# Sequence changes in a nanobody against ribosomal protein uL30

The target is large ribosomal subunit protein uL30 from Clostridia.

Target sequence: MAETKKPAAKKPAAKKPAVKKAASLTIKLTRSLSGRSEKQIATAQSLGLKKIGDVTVQPDNAQTNGKIAKISHMVLVTKA

Starting nanobody (VHH), numbered sequentially like the target: QVQLQESGGGSVQAGGSLKLSCAASGRTDFLLEMGWFRQAPGQDREFVATIILSSVTKYADSVKGRFTISRDNAKNTGYLQMNSLKPEDTAVYYCAAALRGAGPDEEGYDYWGQGTQVTVSS

All structures and outcomes here came from computation, and no affinity was measured.

## I52L/S55R/G101L

The mutant I52L/S55R/G101L underperformed the starting nanobody in silico. In the original CDR2, I52 had rested against target A69, and S55 had hydrogen-bonded to target N65 in the same helix. In CDR3, G101 had formed a backbone-to-backbone hydrogen bond with target S72. The mutant could not be placed reliably on the target, so the responsible change was unclear. The starting sequence remained the working design.

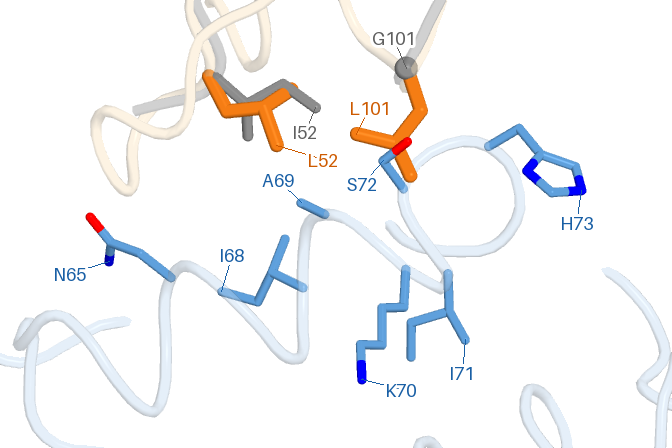
G101L and I52L, overlaid on the earlier pose near target N65, A69 and S72, with old side chains gray, new ones orange and target residues blue. Here and below, any dashes link polar atoms that lie close in one sampled model; the text follows the consensus of the predictions, so the two can differ.

## L53V/S55F/K58R

With L53V/S55F/K58R, computed binding went up sharply. V53 kept the leucine's contacts with target N65 and I68 and also reached L25, on a target strand. F55 lay against target N61, A62 and N65 and hydrogen-bonded to N65 through its backbone. The unchanged binder residue S54 gained hydrogen bonds to target D60 and N65, while position 58 had no lasting contact as either lysine or arginine.

A compact valine and a broad aromatic ring may have seated CDR2 more closely against the helix, although neither was tested alone. This mutant became the working design.

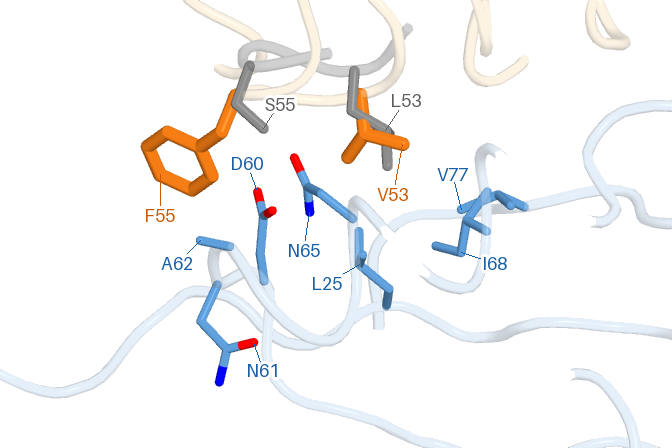
L53V and S55F beside target L25, D60, N61, A62, N65 and I68.

## F30G/G101I

F30G/G101I came out far behind in the prediction. In the working design, the CDR1 residue F30 had covered target strand residues V77, T78 and K79. Glycine removed that nonpolar ring, while isoleucine put a branched side chain where the binder's backbone had met target S72. Either could have been costly, but the model gave no dependable arrangement from which to judge. Both changes were dropped.

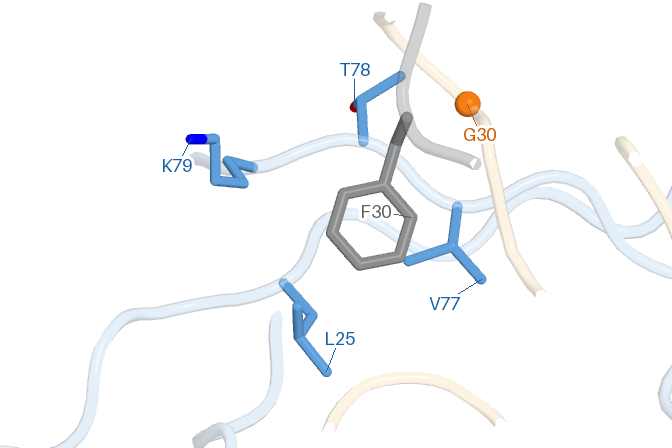
F30G, superimposed on the earlier pose, with target L25, V77, T78 and K79.

## R100T/E106A

The CDR3 changes R100T/E106A brought a predicted gain. R100 had hydrogen-bonded to target T30 and touched H73 and L76, but its positive charge sat close to that of target R31. The neutral T100 retained only the H73 contact, so relief from repulsion may have outweighed the lost interactions. Binder position 106 had no consistent contact before or after, though an indirect effect remained possible. Both changes entered the working design.

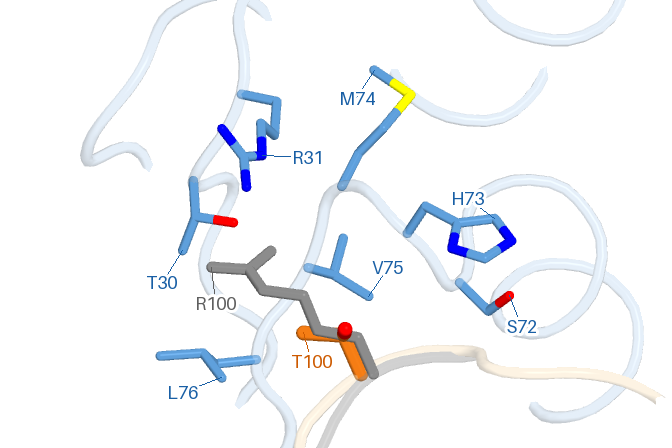
R100T near target T30, R31, H73 and L76.

## D29E/V53I/F55W

Computed binding fell steeply for D29E/V53I/F55W. Binder D29 had only grazed target V77, T78 and K79, whereas V53 had nestled among L25, N65 and I68, and F55 had lain along D60, N61 and N65. Each change preserved the residue's chemistry but added size. Crowding around CDR2 was one possible explanation, though the complex was too uncertain to confirm it. The working design stood.

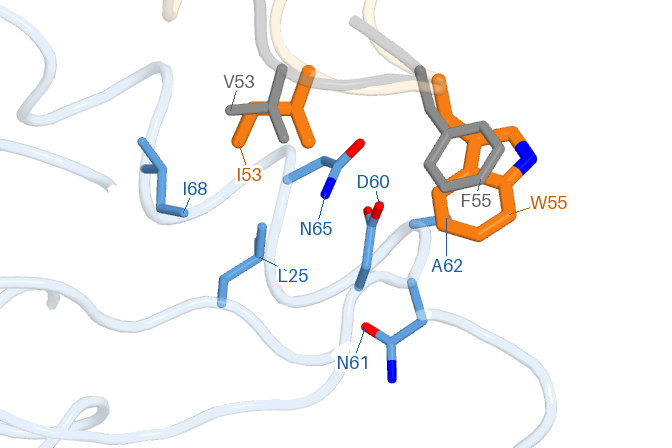
F55W and V53I with target L25, D60, N61, A62, N65 and I68.

## T28I/L31F/D105R

T28I/L31F/D105R outperformed the working design by a wide margin in silico. None of these binder positions touched the target consistently, either before or after, so direct contacts did not explain the result. The CDR1 changes at 28 and 31, or the charge reversal in CDR3, might have influenced loop shape. All three were carried forward.

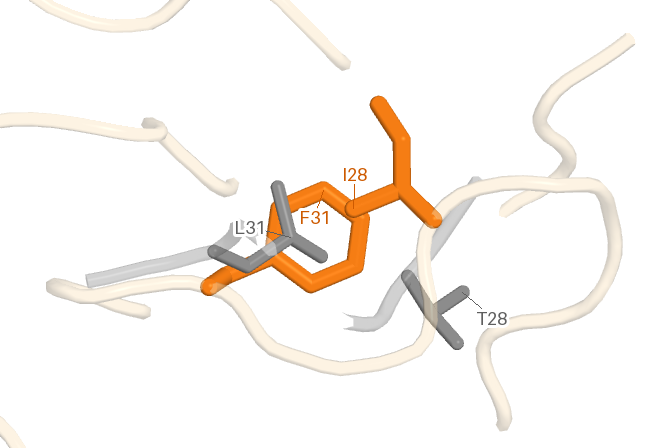
L31F and T28I, with no target residue near enough to be drawn.

## F30W/V53F/G101H

F30W/V53F/G101H produced a large predicted loss and was set aside. Binder F30 and V53 had both touched target L25, with F30 extending along V77 to K79 and V53 toward N65 and I68. Enlarging both may have overfilled this shared patch, while histidine could have disturbed the backbone bond to target S72. No convincing binding mode emerged to separate these possibilities.

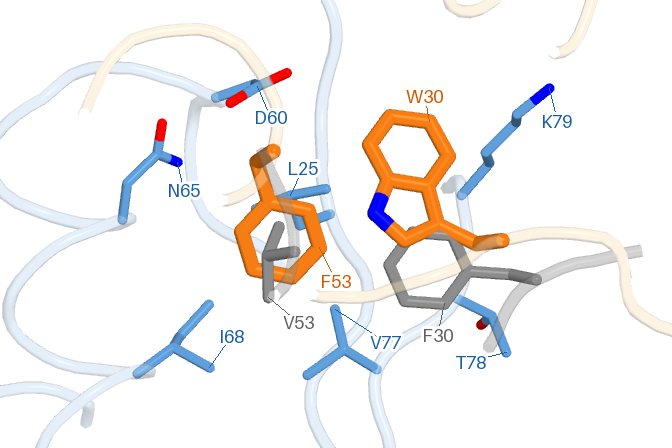
V53F and F30W with target L25, N65, I68, V77, T78 and K79.

## S54Q/V56I/G101P

The mutant S54Q/V56I/G101P fell well behind in the prediction. Q54 kept its backbone hydrogen bond to target N65 but merely touched D60, to which serine had hydrogen-bonded. I56 added target G66 to the valine's contacts with N65 and A69. P101, which has no backbone NH and restricts loop shape, leaned on target S72 and H73 without the former hydrogen bond.

Elsewhere, binder L32 lost target I68 and V77, and binder I52 lost A69. The new contacts apparently could not make up for these losses, and the changes were discarded.

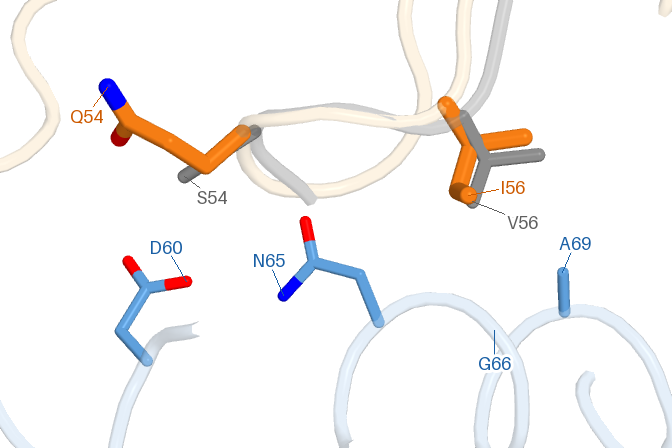
V56I and S54Q beside target D60, N65, G66 and A69.

## V53G/T100R

For V53G/T100R, computed binding went down substantially. Without a side chain, G53 lost target L25 and I68 and only brushed N65, probably leaving a nonpolar gap. T100 had made just glancing contact with target S72 and V75. The restored arginine hydrogen-bonded to target T30 and the V75 backbone, but again brought its charge near R31. Extra hydrogen bonds were thus no guarantee of a better prediction, and the working design kept V53 and T100.

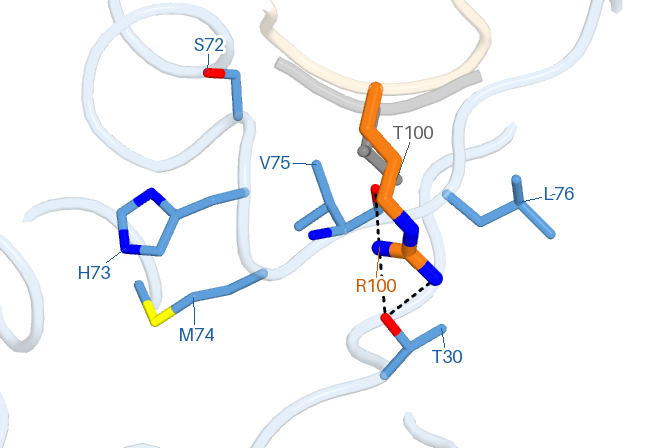
T100R near target T30, S72, H73, V75 and L76.

## D29L/G101L

D29L/G101L underperformed heavily in silico and was not retained. Binder D29 had lain against target K79, an oppositely charged partner, whereas L29 found no stable contact. L101 touched target A69 and S72, but the backbone hydrogen bond disappeared. Binder L32 also lost target I68 and V77, and binder V56 lost A69, suggesting that the added side chain at 101 may have propped the surfaces apart.

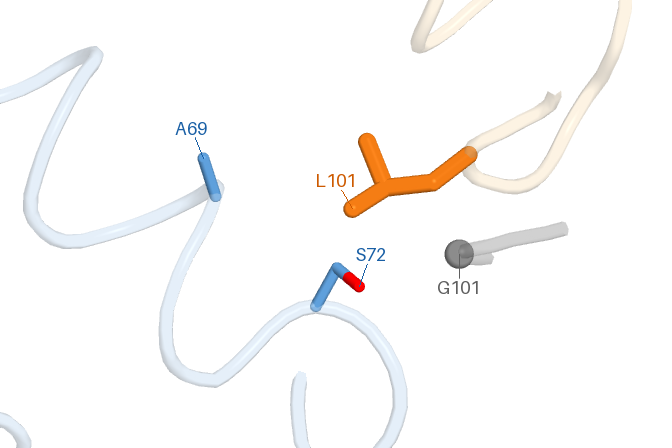
G101L beside target A69 and S72.

## F30M/L32V

A large predicted loss followed the CDR1 changes F30M/L32V. M30 still reached target L25 and V77 but no longer T78 or K79. The shorter V32 kept target V77 and gave up I68 and S72. Binder D29 shifted from target K79 to T78, T100 picked up target H73, and F55 lost target A62.

Both replacements were hydrophobic, so shape and reach seemed to matter beyond nonpolar character alone. The working design kept F30 and L32.

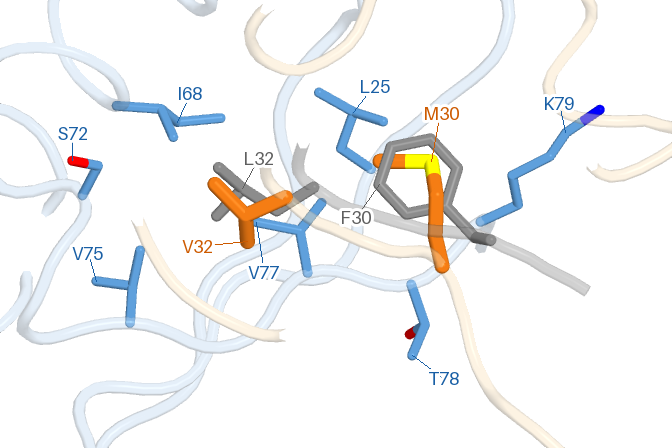
F30M and L32V with target L25, I68, S72, V77, T78 and K79.

## L32S/S54P/F55W

In the prediction, L32S/S54P/F55W came out far behind. Serine removed the nonpolar side chain that had linked target I68 and V77. Proline removed the hydroxyl suited to target D60 and constrained the CDR2 backbone beside N65, while tryptophan enlarged the neighboring ring. The mutant's position on the target was unresolved, leaving each explanation tentative, and none of the changes was kept.

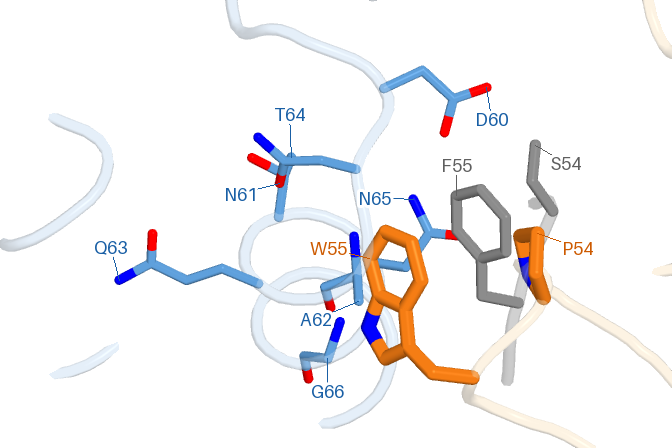
F55W and S54P, laid over the earlier pose, with target D60 through G66.

## D29N/I52V/V53Y

D29N/I52V/V53Y lowered computed binding greatly. The changes neutralized the binder's charge near target K79, shortened the side chain resting on A69, and put a large aromatic residue where valine had fitted among L25, N65 and I68. Tyrosine may have been too bulky, as suspected for phenylalanine, but the model offered no trustworthy complex. The working design was unchanged.

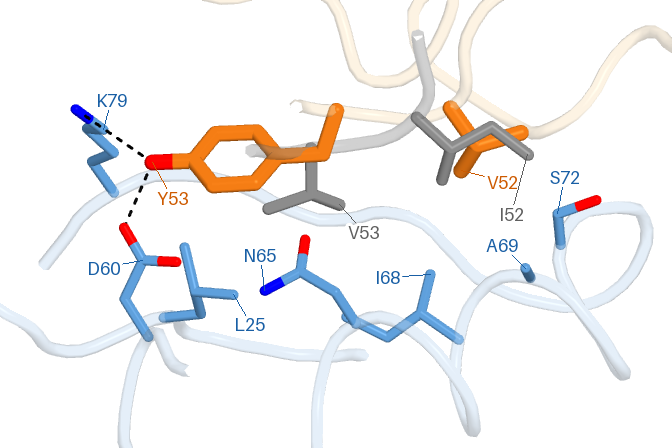
V53Y and I52V with target L25, D60, N65, I68 and A69.

## D29E/G101F

The pair D29E/G101F gave a large predicted loss. Although it kept the negative charge, E29 did not maintain the contact with target K79. F101 only skimmed target S72, without the backbone hydrogen bond, and binder L32 lost target I68. This echoed the leucine and proline mutants and suggested that glycine allowed a close approach, although position 101 was never changed alone. Neither change was adopted.

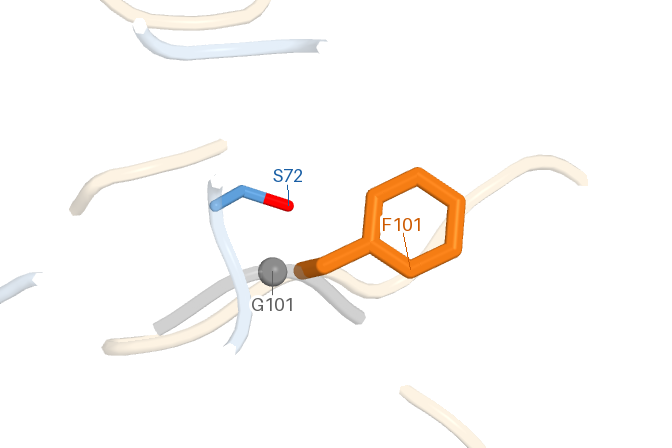
G101F next to target S72.

## D29W/S54Q/V56S

D29W/S54Q/V56S markedly underperformed the working design in silico. Tryptophan replaced the small acidic residue by target K79, glutamine lengthened the side chain bonded to D60, and serine removed nonpolar surface facing N65 and A69. Each could have weakened the fit, but no reliable placement was found to show which did. The mutant was dropped.

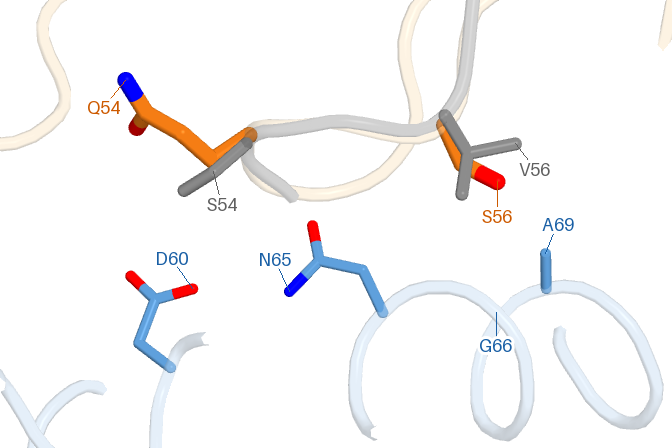
V56S and S54Q with target D60, N65, G66 and A69.

## V53I/S54T/F55A

With V53I/S54T/F55A, computed binding dropped a long way. Alanine removed the ring that had spread over target D60, N61, A62 and N65. Isoleucine and threonine each added a methyl group in a stretch of CDR2 already close to the target. Lost coverage and crowding were both plausible, but the binding geometry remained uncertain, and the working design was retained.

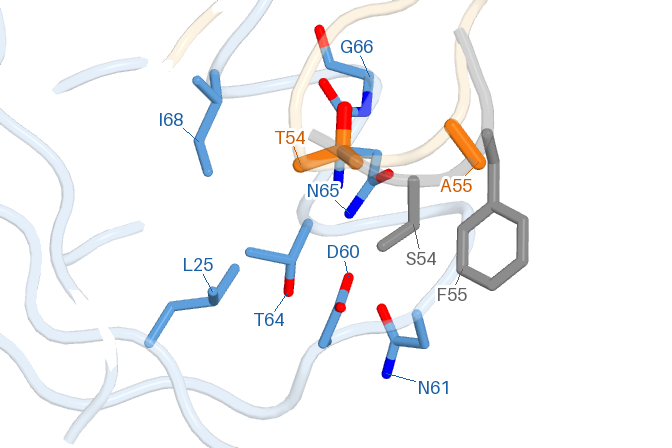
F55A and S54T, superimposed on the earlier pose, near target L25, D60, N61, N65 and I68.

## What this target wants from a binder

The best design overall combined L53V/S55F/K58R, R100T/E106A and T28I/L31F/D105R. It came out far ahead of the start in the prediction, and its interface was modelled with confidence.

Final sequence: QVQLQESGGGSVQAGGSLKLSCAASGRIDFFLEMGWFRQAPGQDREFVATIIVSFVTRYADSVKGRFTISRDNAKNTGYLQMNSLKPEDTAVYYCAAALTGAGPRAEGYDYWGQGTQVTVSS

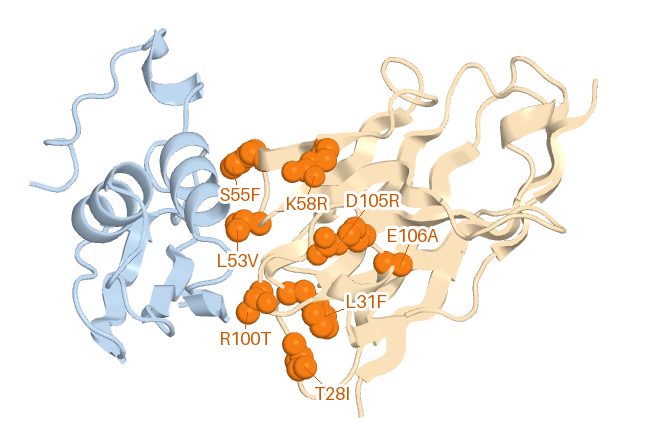
The whole final complex, with the target pale blue, the binder pale orange and side chains that differ from the start as orange spheres.

The predictions favored closely fitted nonpolar side chains across the target's helix and adjoining strands. In CDR1, that meant phenylalanine at 30 over target L25 and V77 to K79, and leucine at 32 spanning I68, S72 and V77. In CDR2, it meant I52 and V56 against target A69, a compact V53 among L25, N65 and I68, and F55 over D60, N61, A62 and N65.

The favored polar features were binder S54 bonding to target D60, the backbones of S54 and F55 bonding to target N65, and binder D29 and framework N73 beside target K79. In CDR3, the predictions preferred glycine at 101, with its backbone bond to target S72, and a small neutral residue at 100.

They argued against arginine near target R31, a side chain at binder position 101, growing or shrinking binder residues 30, 53 and 55, and shortening L32. Because every mutant combined changes, these preferences were inferences from recurring patterns, and one large predicted gain came from positions with no consistent target contact.